# Antibody recognition of a predicted Chitinophaga nucleotidyltransferase

The target was a predicted nucleotidyltransferase from Chitinophaga, possibly a single domain of the protein, and the binder was an antibody Fv. All structures and binding effects described here were computed, and none was measured.

Target sequence: MHTYLTDRLPAIREACLIHRIKTLYVFGSVVDGRFRPGESDIDMWVELKRMRKADQAPTLLQIWLSFQQILACEVDLLPKSAIRGVHFKRYLQLYQVKIFDAEDF

Starting design: VH: EVQLLESGGGLVQPGGSLRLSCAASGFTRSNLLEMWVRQAPGKGLEWVSSIIVKGSLTFYADTVKGRFTISRDNSKNTLYLQMNSLRAEDTAVYYCARGNYDLPSYFVYWGQGTLVTVSS VL: QSALTQPASVSGSPGQSITISCTGTSSDVGLDDELSWYQQHPGKAPKLMIYDVSNRASGVSNRFSGSKSGNTASLTISGLQAEDEADYYCSSENEDDKYVFGTGTKVTVL

Co-folded model of the target and the binder:
Amino acid sequence: MHTYLTDRLPAIREACLIHRIKTLYVFGSVVDGRFRPGESDIDMWVELKRMRKADQAPTLLQIWLSFQQILACEVDLLPKSAIRGVHFKRYLQLYQVKIFDAEDF
Amino acid sequence: EVQLLESGGGLVQPGGSLRLSCAASGFTRSNLLEMWVRQAPGKGLEWVSSIIVKGSLTFYADTVKGRFTISRDNSKNTLYLQMNSLRAEDTAVYYCARGNYDLPSYFVYWGQGTLVTVSS
Amino acid sequence: QSALTQPASVSGSPGQSITISCTGTSSDVGLDDELSWYQQHPGKAPKLMIYDVSNRASGVSNRFSGSKSGNTASLTISGLQAEDEADYYCSSENEDDKYVFGTGTKVTVL
């Protein structure tokens, strides 16, 4: 996992607690050595703690804004509901890295 | 405005090679999965190959495995299909397809298709 | 390798409802909750109509509906119109990391 992300993990994890994130994963260039600061996106997917359905989209928007501010780069943030398809699920199974779990706090 | 534009189709002899390209433009969000799907004249749709855009993982139909190679140039936002050892049964219109942010594993966007004809 | 089986053709008169079936035939083609339907007019690329069995894609008329029962999915077109005359394909993924398209159904509007 690229040091650009690991140096900023404390701030990311604090934002996870504020926004009621259950688990947060990263994938793509930040985990496979291809990440280039100032050019690459950071790819993430998130599972939220239980909340009203009406609150989910506003919460995801706030998370996205917070992460882009902390990371100072483009963030591609997927909700758990977008994790579909056997090919993409297989990729995540092999390459994703968990960076936050609310049960560890 | 989003577009997928295939190119590289044409007439080729059996045993020959051809490289298809699919140039994507107008997309502002990252893509997760891209695919090639073909349709022989008068026949149904057949999935050919998939690639995970954010990694190196590739998938192939049994009918093309070992002969076709899917690849991507992320700097050009272009998907490729290298077709080797072509056979008459590979004659088809070849489409590229991709999802969008909300439906990343479904074929939401399609190109216009490029015809590959394998004939002696 | 298993296929998703569809009737070769279905016809109806304007205003009627028709149903297209899509049946899986083995464990590696069992229908899942990610089943989709595509419409294709002659000479055109396919268009996504239904995803996740029953959800309409953006811009798709509410005359199109999908359902699944056991190992058979159905696409229903109500209020049949001339522009619905096209080929229709179901699609599902299998456990062998492959996409599978159905055999295709030609809809004719009489």
């Amino acid at each position: 996992m690229h040091t650009y992300l690991t140096d900023r993990l404390p701030a990311i994890r604090e934002a996870c607690l504020i926004h009621r994130i259950k688990t947060l994963y990263v994938f793509g260039s930040v985990v496979d050595g291809r990440f280039r600061p100032g050019e690459s996106d950071i790819d993430m997917w998130v599972e939220l703690k239980r909340m009203r359905k009406a609150d989910q989209a506003p919460t995801l928007l706030q998370i996205w804004l917070s992460f882009q501010q902390i990371l100072a780069c483009e963030v591609d943030l997927l909700p758990k509901s977008a994790i579909r398809g056997v090919h993409f699920k297989r990729y995540l199974q092999l390459y994703q890295v968990k960076i936050f779990d609310a049960e560890d706090f | 405005e989003v577009q997928l534009l295939e190119s590289g189709g044409g007439l080729v002899q059996p045993g020959g090679s051809l490289r298809l390209s699919c140039a994507a433009s107008g997309f502002t969000r990252s893509n997760l999965l891209e695919m090639w799907v073909r349709q022989a004249p008068g026949k149904g749709l057949e999935w050919v190959s998939s690639i995970i855009v954010k990694g190196s993982l590739t998938f192939y139909a049994d009918t093309v495995k070992g002969r076709f190679t899917i690849s991507r140039d992320n700097s050009k936002n272009t998907l490729y299909l290298q077709m080797n050892s072509l056979r008459a049964e590979d004659t088809a219109v070849y489409y590229c397809a991709r999802g969008n942010y909300d439906l990343p594993s479904y074929f939401v966007y399609w190109g216009q298709g490029t015809l590959v004809t394998v004939s002696s | 390798q298993s296929a998703l089986t569809q009737p070769a053709s279905v016809s109806g008169s304007p205003g009627q409802s028709i149903t297209i079936s899509c049946t899986g035939t083995s464990s590696d083609v069992g229908l899942d909750d990610e089943l989709s339907w595509y419409q294709q007019h002659p000479g055109k690329a396919p268009k996504l109509m239904i995803y996740d069995v029953s959800n309409r894609a953006s811009g798709v008329s509410n005359r199109f509906s999908g359902s699944k029962s056991g190992n058979t999915a159905s696409l229903t077109i109500s209020g049949l119109q001339a522009e619905d005359e096209a080929d229709y394909y179901c699609s599902s993924e299998n456990e062998d990391d492959k996409y599978v398209f159905g055999t295709g159904t030609k809809v004719t509007v009489l």

Numbering runs sequentially along each chain rather than following an antibody scheme. Antibody residues are marked heavy or light, and unmarked residues belong to the target.

The site combined a largely helical stretch, including V86, H87, F88, R90, Y91 and L94, with the strand residues D43, D76 and L78 and the loop residues F27, R34, R84 and G85. It thus offered aromatic and aliphatic surface alongside charges of both signs. Each mutant was made from, and compared with, the best design so far, called the working design.

## 1. Heavy G55→M

The replacement heavy G55→M, in CDR-H2, gave a far poorer predicted binder. The glycine had only grazed target R34 and Y91, and with methionine the complex could not be modelled reliably. Glycine fits tight spaces and allows backbone angles unfavorable to other residues, so a side chain may have crowded the target or distorted the loop.

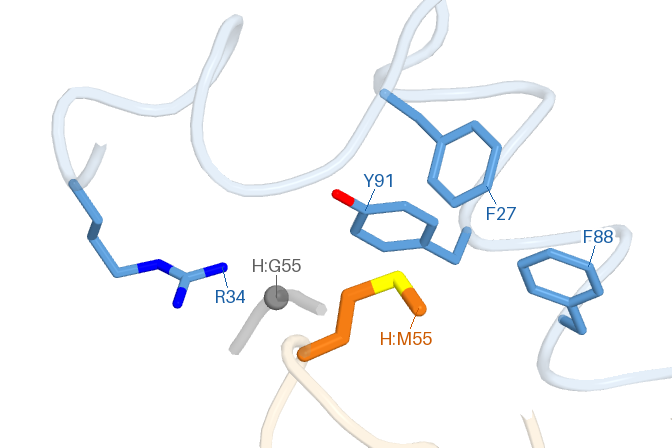
Heavy G55→M near target F27, R34, F88 and Y91, with the old side chain gray, the new one orange and target residues blue. Each close-up shows one of several predicted models, with close polar atoms joined by dashes; some don't hold up in repeat predictions, and the text doesn't count them.

## 2. Heavy L103→S and light D97→E

Together, heavy L103→S and light D97→E produced a better predicted binder. Heavy position 103, in CDR-H3, made no consistent target contact with either residue. In CDR-L3, light E97 kept the aspartate's contact with V86, backbone hydrogen bond to H87 and salt bridge with R90, and the longer side chain also lay against R90.

Elsewhere, heavy L57 reached L94 and heavy P104 settled against R84 and F88, while light E34 lost its salt bridge with K89. Neither replacement could be credited alone, and both entered the working design.

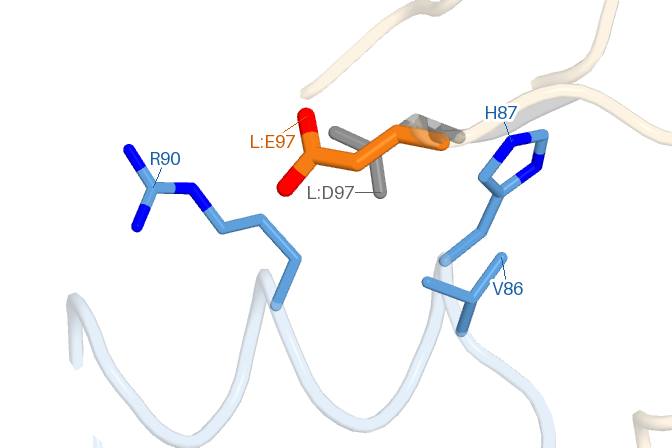
Light D97→E with target V86, H87 and R90.

## 3. Heavy P104→Y

With heavy P104→Y, the antibody became a much poorer predicted binder. This CDR-H3 proline had rested against target R84 and F88, whereas the tyrosine mutant had no dependable binding geometry. The compact proline ring probably both stiffened the loop and fitted a space too small for tyrosine.

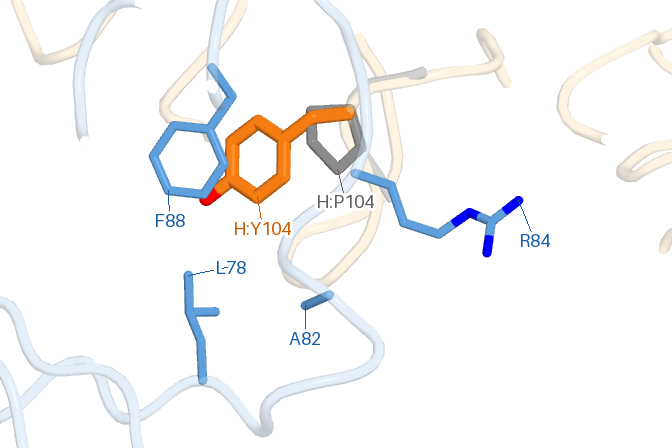
Heavy P104→Y with target L78, A82, R84 and F88.

## 4. Heavy R29→K and heavy G55→Y

The mutant combining heavy R29→K and heavy G55→Y was a far poorer predicted binder. Heavy R29, in CDR-H1, had formed a salt bridge with target D76, and heavy G55 had lightly touched R34 and Y91. The new complex was too uncertain to assign contacts. Lysine preserves the charge, so the first mutant made the bulky residue at heavy 55 the likelier cause, although the effects were not separated.

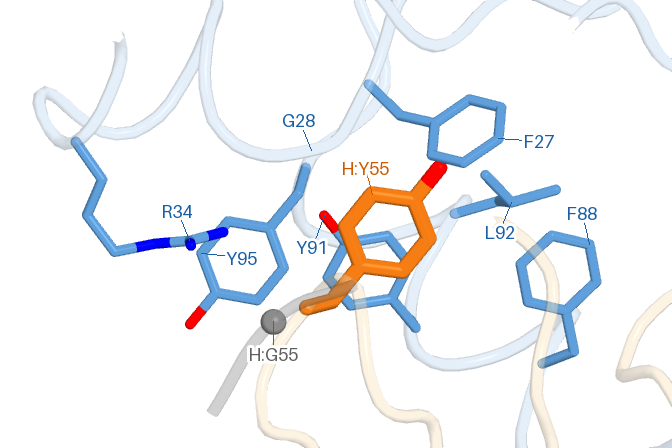
Heavy G55→Y near target F27, R34, F88 and Y91, with the mutant laid onto the earlier design's pose.

## 5. Light E93→D

Shortening a CDR-L3 side chain through light E93→D yielded a better predicted binder. The glutamate had contacted target G85 and V86 and hydrogen-bonded to the V86 backbone. Aspartate gave up G85 but kept both interactions with V86. Having fewer rotatable bonds, it may have held the same hydrogen bond at a lower cost in flexibility. It was carried forward.

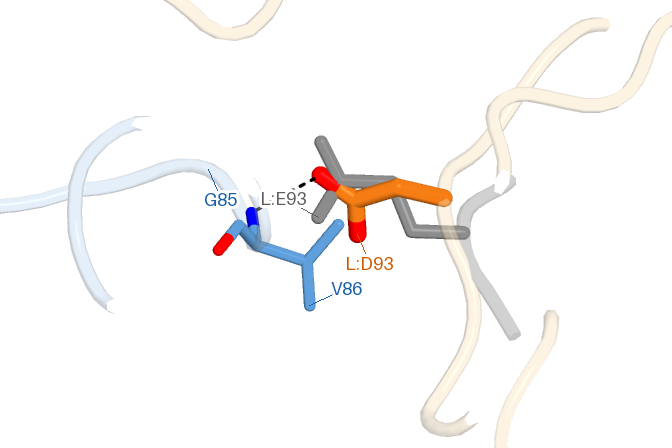
Light E93→D with target G85 and V86.

## 6. Light D93→I

At the same position, light D93→I made a much poorer predicted binder. The aspartate had lain against target V86 and bonded to its backbone, but no trustworthy complex emerged with isoleucine. A nonpolar side chain cannot make that hydrogen bond, which both acids had supplied, suggesting that this spot needed a polar partner despite the neighboring valine.

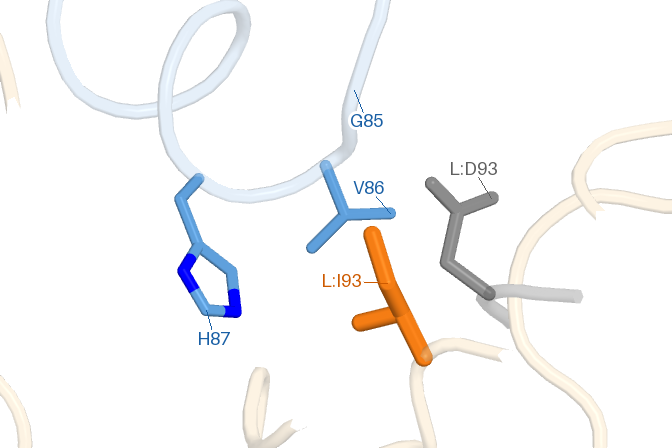
Light D93→I with target G85, V86 and H87.

## 7. Heavy L33→Q

Heavy L33→Q, in CDR-H1, resulted in a far poorer predicted binder. Leucine had pressed against target H87, and glutamine kept that contact while adding a hydrogen bond to it. The contacts alone therefore did not explain the loss. Possibly the new bond failed to repay the cost of withdrawing a polar amide from water.

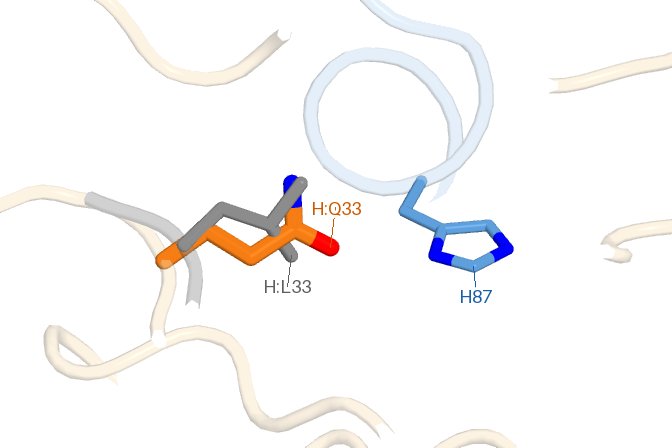
Heavy L33→Q with target H87.

## 8. Light N94→I

A poorer predicted binder came from light N94→I. This CDR-L3 asparagine had only brushed target V86, and isoleucine made no persistent contact. So small a change at the interface explained little, though the branched side chain may have suited the loop's shape less well.

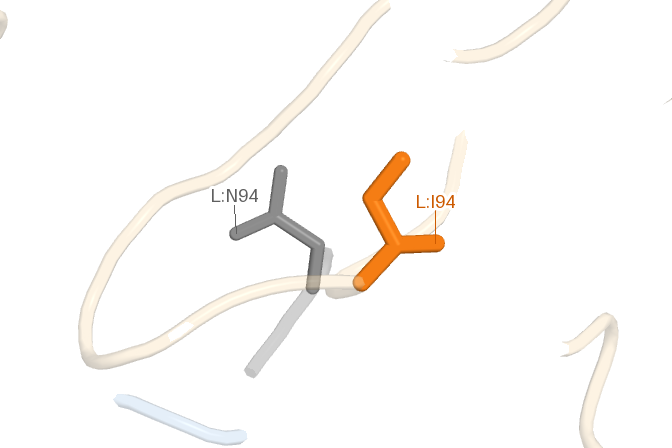
Light N94→I, with no target residue close enough to be drawn.

## 9. Heavy I52→M and light E34→D

Pairing heavy I52→M with light E34→D gave a much poorer predicted binder. In CDR-H2, isoleucine had contacted target H87, F88 and Y91, of which methionine lost Y91. In CDR-L1, light D34 kept the glutamate's hydrogen bond to the G85 backbone and met R84 through a salt bridge instead of simple contact.

Heavy V53 gained interactions with R34 and Y91, and heavy S56 with D32, but heavy L32 left L78, and heavy L33 and W47 left H87. The interface appeared to have shifted at the expense of nonpolar contacts, though neither replacement could be singled out.

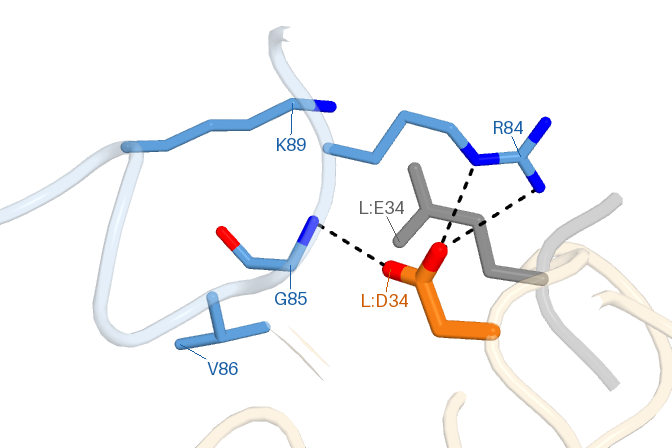
Light E34→D with target R84, G85, V86 and K89.

## 10. Heavy Y101→T

The CDR-H3 replacement heavy Y101→T left the antibody a poorer predicted binder. By this stage the tyrosine made only glancing contact with target L78, as did threonine, so direct contacts did not account for the difference. The aromatic ring may have helped support the loop.

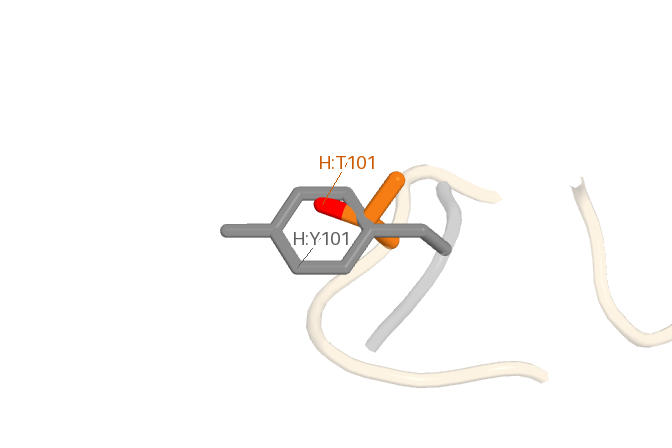
Heavy Y101→T, with no target residue close enough to be drawn.

## 11. Light D52→Y

Light D52→Y, in CDR-L2, gave a better predicted binder. The aspartate's salt bridge with target R84 gave way to tyrosine lying against that arginine, and light E34 gained contact with G85. Exposed salt bridges often contribute little because water competes for both partners, whereas an aromatic ring can cover an arginine and attract its charge. This may have explained the gain, and the tyrosine joined the working design.

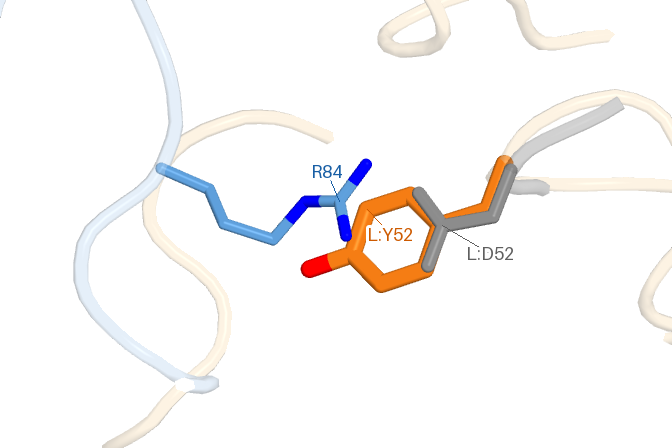
Light D52→Y with target R84.

## 12. Heavy F59→Q

The mutant carrying heavy F59→Q was a far poorer predicted binder. This CDR-H2 phenylalanine had spanned target H87 and R90, while glutamine touched only H87. Heavy W47 lost contact with H87, and heavy S50 lost its hydrogen bond to it. New hydrogen bonds, from heavy S56 to R34 and from the light K98 backbone to H87, evidently did not compensate. The ring had probably helped seat the histidine among its neighbors.

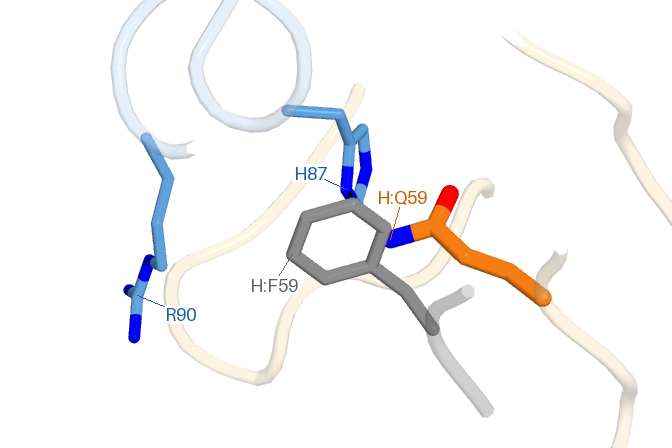
Heavy F59→Q with target H87 and R90.

## 13. Heavy K54→G and heavy L57→Y

Combined in CDR-H2, heavy K54→G and heavy L57→Y made a much poorer predicted binder. The lysine had formed salt bridges with target D43 and D76, contacted F27 and hydrogen-bonded through its backbone to R34. Glycine merely skimmed R34. Heavy Y57 kept the leucine's contacts with R90, Y91 and L94.

Heavy L32 and V53 reached F27, and the heavy V53 backbone bonded to R34, but heavy W47 and S50 lost their interactions with H87, and heavy F59 left R90. Losing the charge pairing was a plausible cause, although the larger tyrosine could also have displaced the interface.

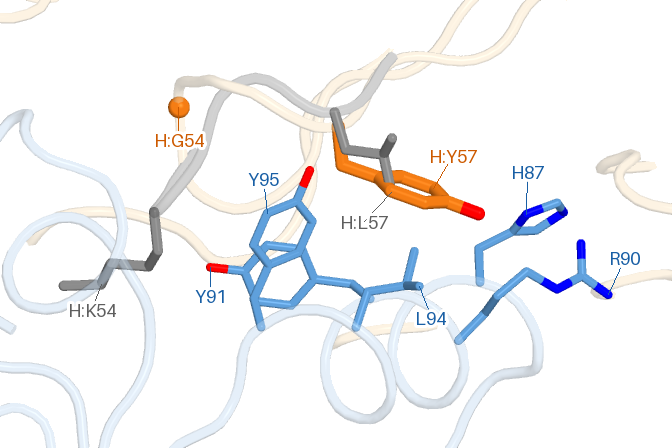
Heavy K54→G and L57→Y with target H87, R90, Y91, L94 and Y95, the old binder laid onto the new pose.

## 14. Heavy G55→R

Introducing heavy G55→R produced a far poorer predicted binder. The glycine had sat at the fringe of target D32, R34 and Y91, and the arginine mutant could not be placed with confidence, despite the nearby acid. Nonpolar, aromatic and charged residues had now fared alike here, the aromatic one in a double mutant. This pointed to limited space or backbone geometry rather than side-chain polarity.

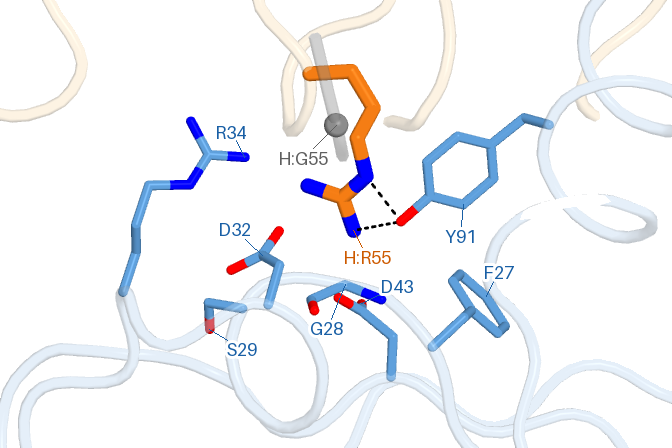
Heavy G55→R with target F27, D32, R34, D43 and Y91.

## 15. Heavy I52→N

Heavy I52→N led to a much poorer predicted binder. Isoleucine had nestled against the rings of target H87, F88 and Y91, and asparagine left the binding mode unresolved. A small polar amide was probably ill suited to this aromatic cluster. The earlier methionine mutant hinted that shape mattered too, though it had carried a second replacement.

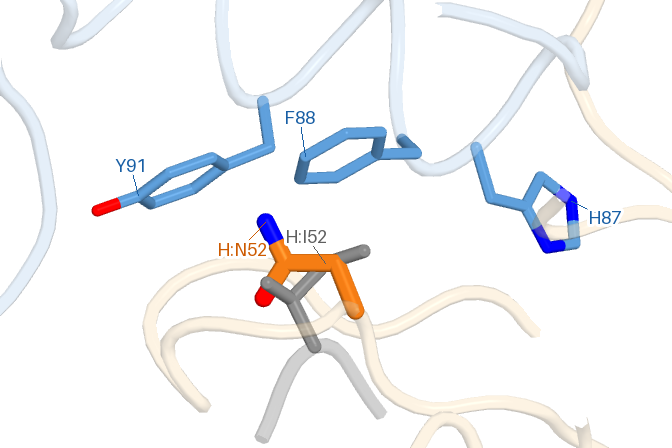
Heavy I52→N with target H87, F88 and Y91, the mutant laid onto the earlier design's pose.

## The final design and what the target favored

The best design was mutant 11, which carried heavy L103→S together with light D52→Y, E93→D and D97→E. It was a far better predicted binder than the starting antibody, and its interface was modelled with confidence.

Final design: VH: EVQLLESGGGLVQPGGSLRLSCAASGFTRSNLLEMWVRQAPGKGLEWVSSIIVKGSLTFYADTVKGRFTISRDNSKNTLYLQMNSLRAEDTAVYYCARGNYDSPSYFVYWGQGTLVTVSS VL: QSALTQPASVSGSPGQSITISCTGTSSDVGLDDELSWYQQHPGKAPKLMIYYVSNRASGVSNRFSGSKSGNTASLTISGLQAEDEADYYCSSDNEDEKYVFGTGTKVTVL

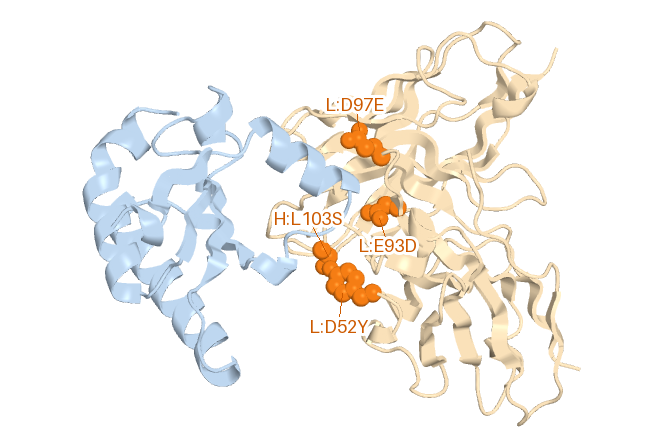
The whole final complex, with the target pale blue, the binder pale orange and side chains that differ from the start as orange spheres.

The predictions favored a mostly nonpolar enclosure for target H87 and its neighbors F88, R90 and Y91, built from leucine at heavy 33, isoleucine at heavy 52 and phenylalanine at heavy 59. Heavy L32, W47, S50 and L57 completed this surface, although none was tested alone. Beside it, heavy R29 and K54 supplied positive charge to the acidic patch of D43 and D76, a role supported only by contacts and double mutants.

On the light chain, the predictions favored a short acid at position 93 for the V86 backbone and a tyrosine at position 52 against R84. Glutamates at light 34 and 97 paired with R84 and R90, respectively, but their separate contributions were not established.

The models argued against polar replacements at heavy 33, 52 and 59, large side chains in place of heavy G55 or P104, and a nonpolar residue at light 93. They also favored keeping heavy Y101 and light N94, even though both lay at the margin of the interface.